# Minibinder mutations at a tryptophan site of an XdhC family protein

A tryptophan in one of the target's loops sits at the center of this site, with charged residues and small nonpolar surfaces around it. The target is an XdhC family protein from Chloroflexota, possibly a single domain of it, and the binder was a 68-residue helical miniprotein. Every structure, gain, loss and tie described here was computed, and none was measured.

Target sequence: MSEFLQVTQAAIEEIEAGRTACLATVVRARGSAPRHLGARMLVLGSGDIRGTIGGGTLEHRVIEDALKLLSNGNKELKNYVFDPNGRSGSVGLCGGAVDILMEVLRPNPTLLIVGAGHIAKPLAKIAAILEMRVVVIDDRNDWANSDRFPDADSIYIVDYEEASETLGPIPESINSSTYVVITTWGYDLPALEQALAANPAFISLVASPSKARELFRRLIENDVEPATLRQVYTPAGLDIGAESPAEVALSILAEIIGVQRGASGIALREQRGEMLKQLLK

Starting binder: MDRPVTREERKAIFHEWREIADPFPPSLYPVFDELQEAIRRAETLEEALAALREAEREAARLERERAR

Computed backbone of the complex, before any changes:
């Protein structure tokens, strides 16, 4: 397997394992630079590498820069100069420079849908179009199955006992790339308990205001800090006047995108349409 | 006449209630929320079935209002 294919396979493996990595590619080489155009190196969160871009001081400098970039999640094109005076980017060879494109590769976010009812179906379909990994949970196998959720990456049946309000452990790893939507009719409380304990990227609860208030009261009585409940988005979704299950699902995923991107959710016409408004009065 | 509701009966009644309530938008959830608790707390089969029948009546009423 060529070095190019080995680096590409390693990148895919990291992303599929839910980990972030930075791909460094030589996109320009000038003078007596030690590596050729197209050389690639994958930098893992640990600082370990796969592949090479020439070794030595260049690689150490690029690894440091890639690790910094991993915390911000962006792309960067950076020039490294082989300067005898030891300036930034110097790798100790006579005159030359390389331009390195660094790209952070992130796993697709996971949408964990707890409750396989009428809202869950369009939620899974839309999330799949958005290239999210889709996981569906319910206690009923005639609801949570591949016929109803052909776009789900995983479907789990989790036992729920109504009298004790006990939910079996959700078999999906919930982490900082997981967006949880709770849309059950019976087990909101134990689902919230498991989600809050795992500290996901996002929690949405589809419930009436009075039900949400009662659930929050019970969580506080169980020694959950009120501050951690602020991460729970309820009522769920952006206010688009949603009524149908599909409209509700759309409003929730729009909210998720907005949270993911740090966006306001305010219509662009209100936010950026000022030039036209002034022209038209 | 009214016998204790079994675990299996309560589960089946609860599943029926969820299917009745599930198609409605979240703005209408309060209509069904108290009935959920009534099913959970029911000690007799008649009490659990009464809550289910009330959910059916409320769903029918709401469907008629939405059809207008």
């Amino acid at each position: 397997m060529s070095e190019f294919l080995q680096v590409t396979q390693a990148a895919i493996e990291e992303i599929e394992a839910g980990r972030t990595a930075c791909l460094a590619t030589v996109v320009r080489a000038r003078g007596s630079a030690p590596r050729h155009l197209g050389a690639r190196m994958l930098v893992l969160g640990s600082g370990d590498i796969r592949g090479t871009i020439g070794g030595g001081t260049l690689e150490h400098r690029v690894i440091e820069d890639a690790l910094k970039l991993l915390s911000n999640g962006n792309k960067e094109l950076k020039n490294y100069v082989f300067d005898p005076n030891g300036r930034s980017g110097s790798v100790g060879l006579c005159g030359g420079a390389v331009d390195i494109l660094m790209e952070v590769l992130r796993p697709n976010p996971t949408l964990l849908i707890v409750g396989a009812g009428h809202i869950a179906k369009p939620l899974a379909k839309i999330a799949a179009i958005l290239e999210m990994r889709v996981v569906v949970i319910d206690d009923r196998n005639d609801w949570a199955n591949s016929d109803r959720f052909p776009d789900a990456d995983s479907i789990y049946i989790v036992d729920y006992e109504e009298a004790s309000e006990t939910l079996g452990p959700i078999p999906e790893s919930i982490n900082s790339s997981t967006y949880v939507v709770i849309t059950t009719w019976g087990y909101d409380l134990p689902a919230l308990e498991q989600a809050l304990a795992a500290n996901p990227a996002f929690i949405s609860l589809v419930a009436s205001p009075s039900k949400a208030r009662e659930l929050f009261r019970r969580l506080i009585e169980n020694d959950v800090e009120p501050a951690t409940l602020r991460q729970v988005y309820t009522p769920a979704g952006l206010d688009i006047g949603a009524e149908s299950p599909a409209e509700v699902a759309l409003s929730i995923l729009a909210e998720i995108i907005g949270v993911q991107r740090g966006a306001s959710g305010i219509a662009l016409r209100e936010q950026r349409g000022e030039m036209l408004k002034q022209l038209l009065k | 006449m009214d016998r204790p509701v079994t675990r299996e009966e309560r589960k089946a009644i609860f599943h029926e209630w969820r299917e009745i309530a599930d198609p409605f938008p979240p703005s209408l959830y309060p209509v069904f929320d108290e009935l959920q608790e009534a099913i959970r707390r029911a000690e007799t089969l008649e009490e659990a079935l009464a809550a289910l029948r009330e959910a059916e009546r409320e769903a029918a009423r709401l469907e008629r209002e939405r059809a207008r």

Residues numbered above 100 belong to the target, and the others to the binder. At the start, the binder's first two helices surrounded the tryptophan, W185, with W17, R18, A21, D22, Y29 and F32. Each mutant was made from the current lead, initially the starting binder, and compared with it.

## 1. R7Y, P25F and D33N

Together, R7Y, P25F and D33N were predicted to diminish binding. In helix 1, R7 had formed a salt bridge with target E161. P25, in the connecting loop, had rested against E243, and D33 in helix 2 had hydrogen-bonded to S208. Tyrosine cannot form that salt bridge, and phenylalanine lacks proline's rigidity, but the mutant could not be placed reliably, so the cause remained open.

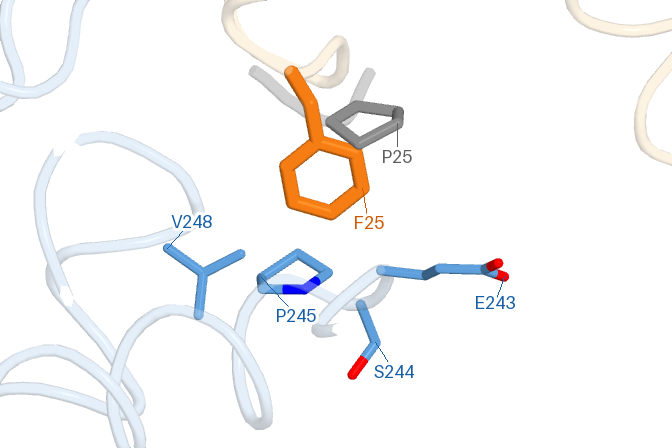
P25F near target E243, S244, P245 and V248, with the old side chain in gray, the new one in orange and target residues in blue. Only one of the repeated predictions is pictured each time, with dashes for its possible hydrogen bonds; the discussion ignores those that don't recur across predictions.

## 2. F14L and W17F

With F14L and W17F, predicted affinity was essentially unchanged. In helix 1, L14 kept phenylalanine's contact with target E162 but no longer reached G186, while F17 lay against W185 as tryptophan had. Elsewhere, R7 lost its salt bridge to E161, and R40 traded E165 for E162. Smaller hydrophobic side chains seemed tolerable here, but neither mutation was kept.

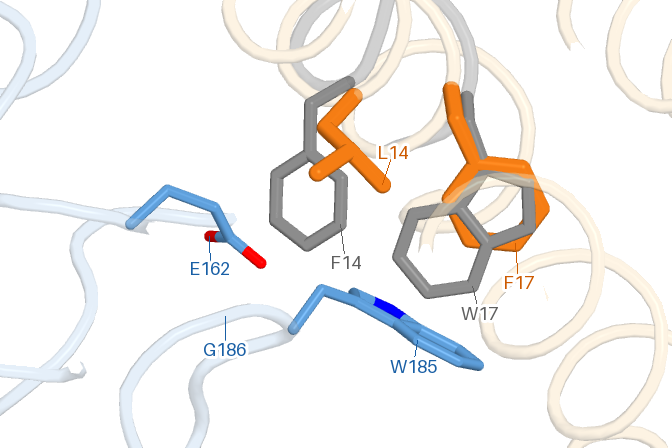
F14L and W17F with target E162, W185 and G186.

## 3. H15R and W17F

Pairing H15R with W17F was predicted to boost binding greatly. In helix 1, R15 still leaned on target R140, as histidine had, and its longer, positively charged side chain added a salt bridge to D142. F17 stayed against W185, which Q36 now packed against too. Since W17F had also appeared in the neutral mutant 2, arginine was the likelier source of the gain, although it was never tested alone. This mutant became the current lead.

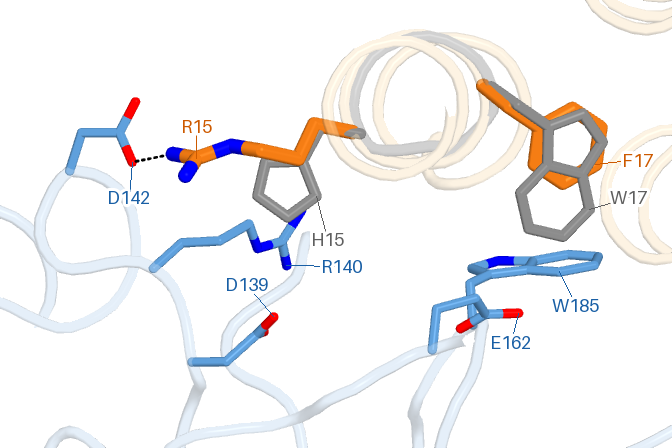
H15R and W17F with target D139, R140, D142, E162 and W185.

## 4. R7Y and R40H

The combination of R7Y and R40H was computed to be highly unfavorable. In the current lead, R7 only grazed target E161 and A163, whereas R40 in helix 2 formed a salt bridge with E165. No dependable complex emerged. Histidine is shorter and mostly uncharged, so losing that bridge was a plausible cause, though both mutants containing R7Y had fared poorly.

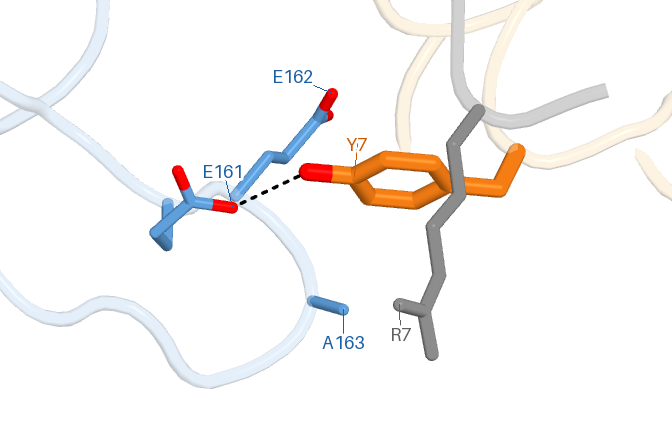
R7Y beside target E161, E162 and A163.

## 5. D22N and P30S

Predicted affinity fell steeply with D22N and P30S. D22, at the end of helix 1, had nestled against target G117 and H118, hydrogen-bonding to the histidine's backbone and side chain. P30 in helix 2 had rested on S208. The mutant's placement was uncertain. Asparagine turns one of aspartate's acceptor oxygens into a donor group, which may have spoiled the fit, but the loss of proline's packing could also have mattered.

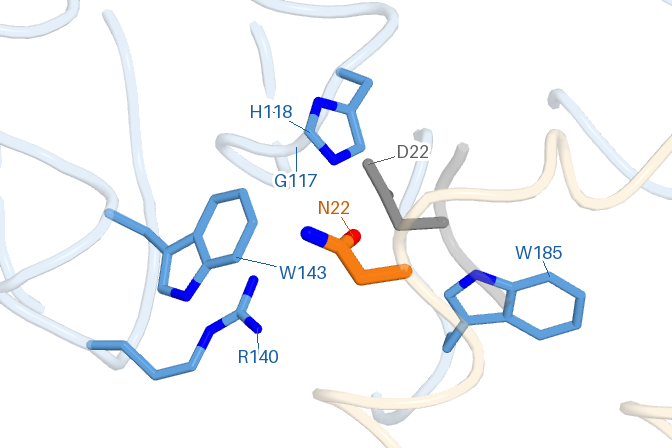
D22N among target G117, H118, R140, W143 and W185.

## 6. E19R, P25K and E56R

The mutant carrying E19R, P25K and E56R was far inferior by the score. E19 in helix 1 had packed against and hydrogen-bonded to target W143, despite lying near the like-charged D142. R19 made no lasting contact. K25 formed a salt bridge with E243, and position 56 in helix 3 stayed off the interface. The binder sat in a different pose, so the new charge pair apparently did not make up for the lost fit.

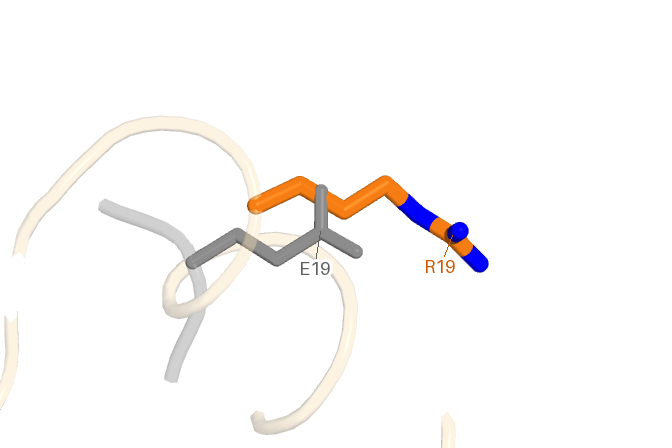
E19R, with the old binder laid onto the new pose and no target residue close enough to draw.

## 7. F14A and E19R

F14A with E19R was computed to be unfavorable. A14 still touched target E162 despite its small size, but R19 merely brushed W143, without glutamate's hydrogen bond. R15 also lost its salt bridge to D142, and R40 came near the like-charged R218. Reversing the charge beside D142 might have looked helpful, yet it produced no new salt bridge.

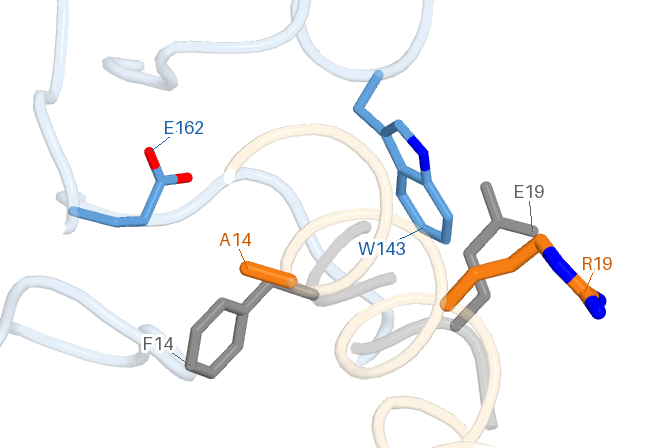
E19R and F14A with target W143 and E162.

## 8. E19R, P25K and Q36F

Introducing E19R, P25K and Q36F lowered predicted affinity. Q36 in helix 2 had hydrogen-bonded to target K211 and the W185 backbone. F36 gave up those bonds and packed against E162, W185 and G186. R19 hardly reached W143, and K25 left E243 for T183 and the V206 backbone. The binder shifted, pulling P26 off V206 and V248 and R15 off R140, which may have outweighed the new contacts.

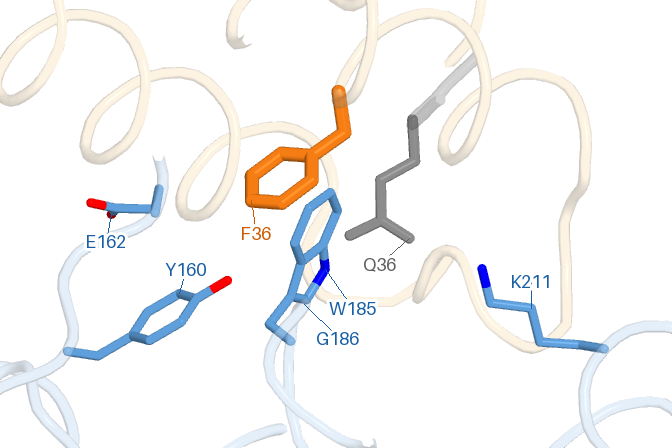
Q36F among target Y160, E162, W185, G186 and K211.

## 9. P25K, Q36F and E63R

A mutant combining P25K, Q36F and E63R was inferior by the score. F36 lay against target W185 without glutamine's hydrogen bonds, K25 scarcely touched E243, and position 63 in helix 3 remained clear of the target. The pose slid again, separating R15 from R140 and breaking the R18 salt bridge to D138 and the E19 hydrogen bond to W143. Every lysine 25 mutant so far had moved, suggesting that proline helped hold the loop in shape.

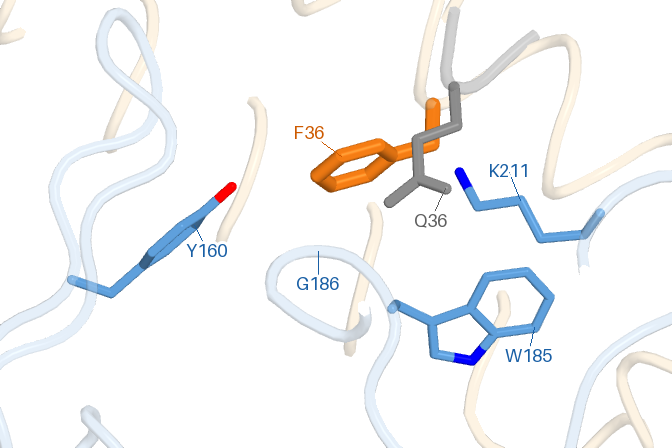
Q36F near target Y160, W185, G186 and K211.

## 10. E19R and P25K

On their own, E19R and P25K were predicted to diminish binding severely. They replaced the side chains that had met target W143 and E243, and no trustworthy pose was found. The comparisons were still informative. Mutant 6 had done very poorly with the same pair, so its E56R was not needed to explain that loss. Mutant 8 differed only by Q36F and had lost less, hinting that phenylalanine helped in this background.

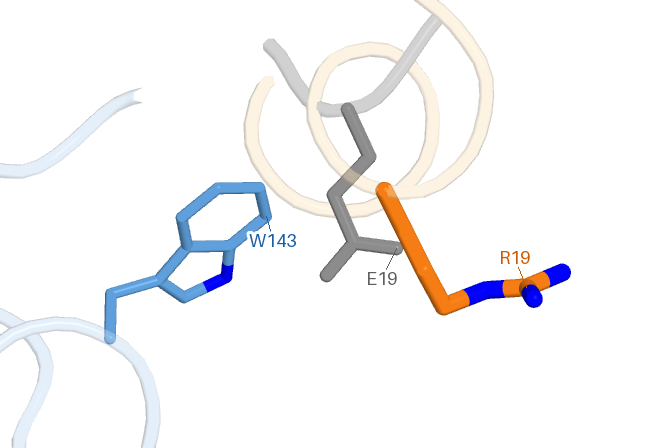
E19R near target W143, with the mutant laid onto the earlier design's pose.

## 11. Y29E and D33R

Y29E and D33R, both in helix 2, brought a large fall in predicted affinity. Y29 had covered target W185, V206 and A207, and D33 had hydrogen-bonded to S208. The new contacts could not be resolved. Glutamate would put a charge against a largely nonpolar patch, and arginine would bring bulk and positive charge toward K211, so either could have been responsible.

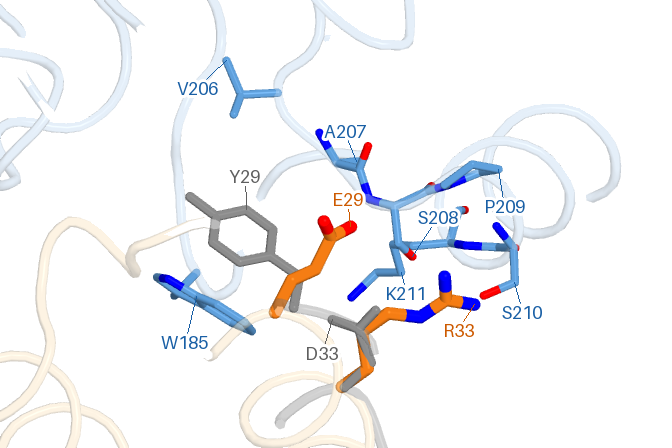
Y29E and D33R near target W185, V206, A207, S208 and K211, with the mutant laid onto the earlier design's pose.

## 12. K11D, R18Y and Y29L

The set K11D, R18Y and Y29L was computed to be very unfavorable. K11 in helix 1 had only skimmed target Y160, but R18 had formed salt bridges with D138 and D139 while lying against R140 and W185. Tyrosine cannot supply that charge, leucine offers W185 no aromatic face, and aspartate at 11 would approach the acidic E161 and E162. Without a reliable complex, these remained inferences.

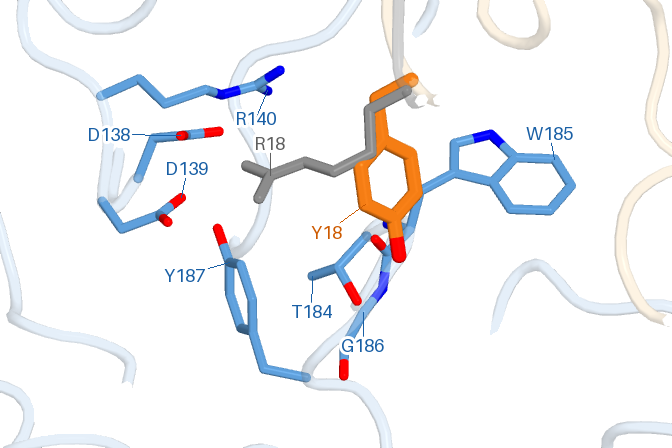
R18Y near target D138, D139, R140 and W185, with the mutant laid onto the earlier design's pose.

## 13. R18Y, A21F and P30F

By the score, the mutant with R18Y, A21F and P30F was greatly inferior. It again removed the arginine paired with target D138 and D139. It also put large rings where compact residues had sat, A21 against W185 and P30 against S208. The binder found no well-defined position, and crowding was as plausible an explanation as the missing charge.

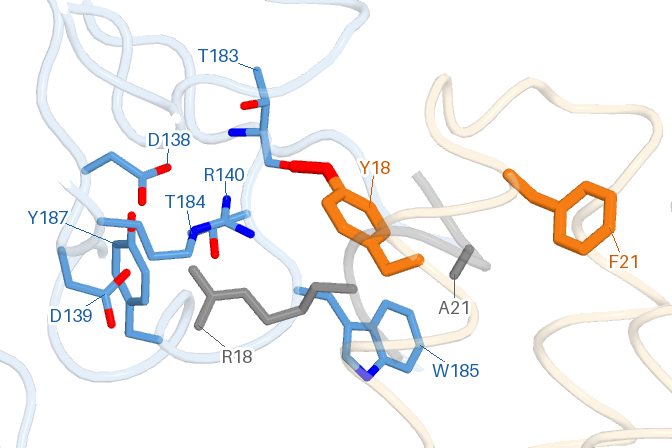
R18Y and A21F near target D138, D139, R140, W185 and Y187.

## 14. K11E, F17N and E19Q

Predicted affinity dropped sharply with K11E, F17N and E19Q, all in helix 1. Asparagine removed the ring that had met target W185, glutamate added negative charge near E161 and E162, and glutamine neutralized the partner of W143. The modelled arrangement was too uncertain to separate these effects. Position 17 had accepted either tryptophan or phenylalanine, consistent with a preference for a hydrophobic ring.

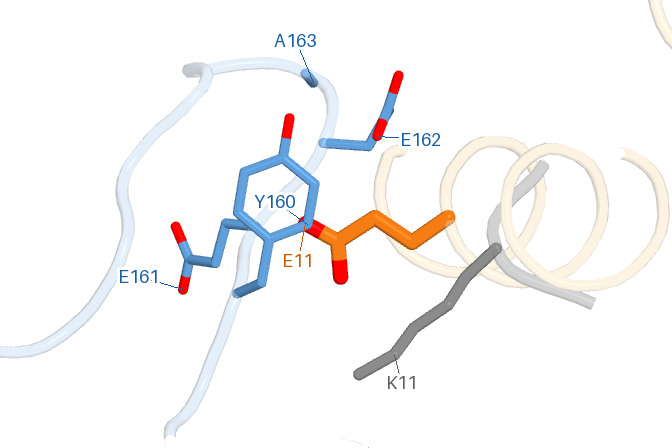
K11E beside target Y160, E161, E162 and A163.

## 15. A21S, D22E and Y29W

A21S, D22E and Y29W were predicted to diminish binding substantially. S21 still touched target W185, and W29 kept W185 and V206 while exchanging A207 for I119. E22, one methylene longer than aspartate, left G117 and H118 for a salt bridge with R140. R18 also came off W185, E19 lost its hydrogen bond to W143, and P25 parted from E243. Alongside mutant 5, this suggested that H118 needed both the length and the charge of aspartate.

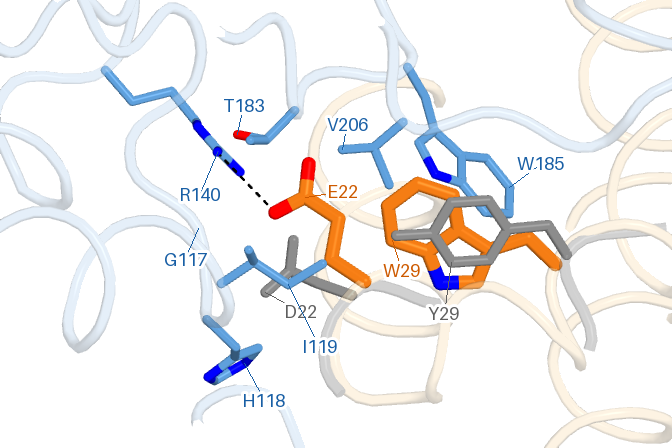
Y29W and D22E with target G117, H118, I119, R140, W185 and V206.

## 16. K11Y, R18I and Y29M

Combining K11Y, R18I and Y29M was computed to be strongly unfavorable, and no credible pose resulted. Position 11 had made little contact, but isoleucine at 18 could not pair with target D138 and D139, and flexible methionine replaced the tyrosine ring against W185 and V206. As in mutant 12, positions 18 and 29 changed together, leaving their shares of the loss unknown.

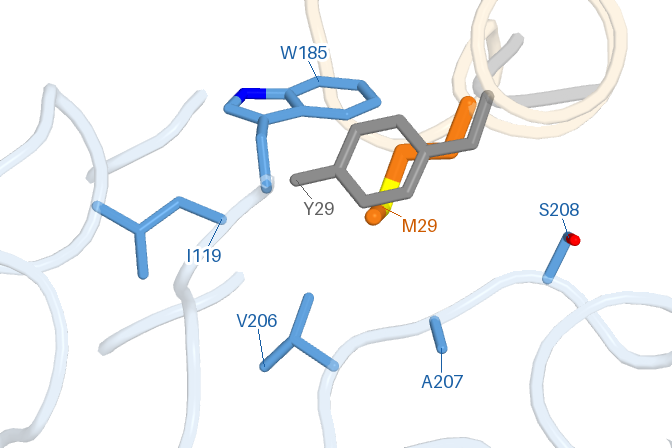
Y29M near target I119, W185, V206, A207 and S208.

## 17. F14A, E19R and Q36F

Predicted affinity rose with F14A, E19R and Q36F. A14 kept the contact with target E162, R19 lay against W143 without the former hydrogen bond, and F36 exchanged glutamine's hydrogen bonds for packing on W185 and G186. R10 gained contacts with E162 and A163, and K11 hydrogen-bonded to the Y160 backbone.

Only Q36F separated this mutant from the unfavorable mutant 7, so it made the difference in this background. Alanine at 14 may have left room for the ring, and P25 was intact, unlike in mutants 8 and 9. This mutant became the current lead.

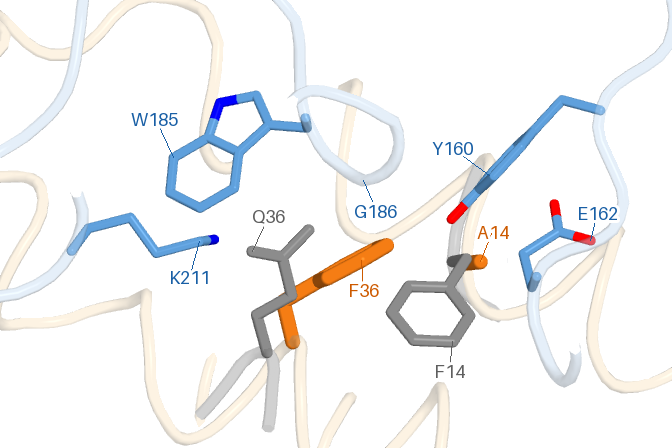
Q36F and F14A with target Y160, E162, W185, G186 and K211.

## The resulting design

Mutant 17 was the best design overall, carrying F14A, H15R, W17F, E19R and Q36F. It was far superior to the start by the score, and its interface was predicted with confidence.

Final binder: MDRPVTREERKAIAREFRRIADPFPPSLYPVFDELFEAIRRAETLEEALAALREAEREAARLERERAR

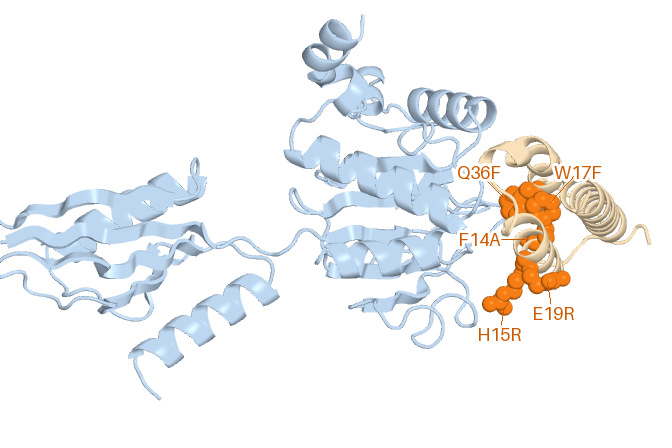
The whole final complex, with the target in pale blue, the binder in pale orange and side chains that differ from the start as orange spheres.

## What the predictions favored at this site

The predictions favored enclosing target W185 with aromatic binder residues at 17, 29, 32 and 36, plus a small alanine at 21. Phenylalanine at 36 paid off alongside A14 and R19. Beside this core, they favored arginine at 18 for D138 and D139, and aspartate at 22 for H118. Arginine at 15 accompanied the large gain, although its salt bridge to D142 was absent from the final model.

At the edges, the preferred design offered basic residues at 7, 11 and 40 to the acidic E161, E162 and E165. It kept proline at 25 against E243, proline at 26 against I119, V206 and V248, and P30 and D33 against S208.

The changes to avoid were replacing R18, D22, P25 or Y29, making position 17 polar, and making position 11 acidic. Each was tested only alongside other mutations, so these cautions rested on combined results. New salt bridges did not raise predicted affinity when the surrounding fit was lost.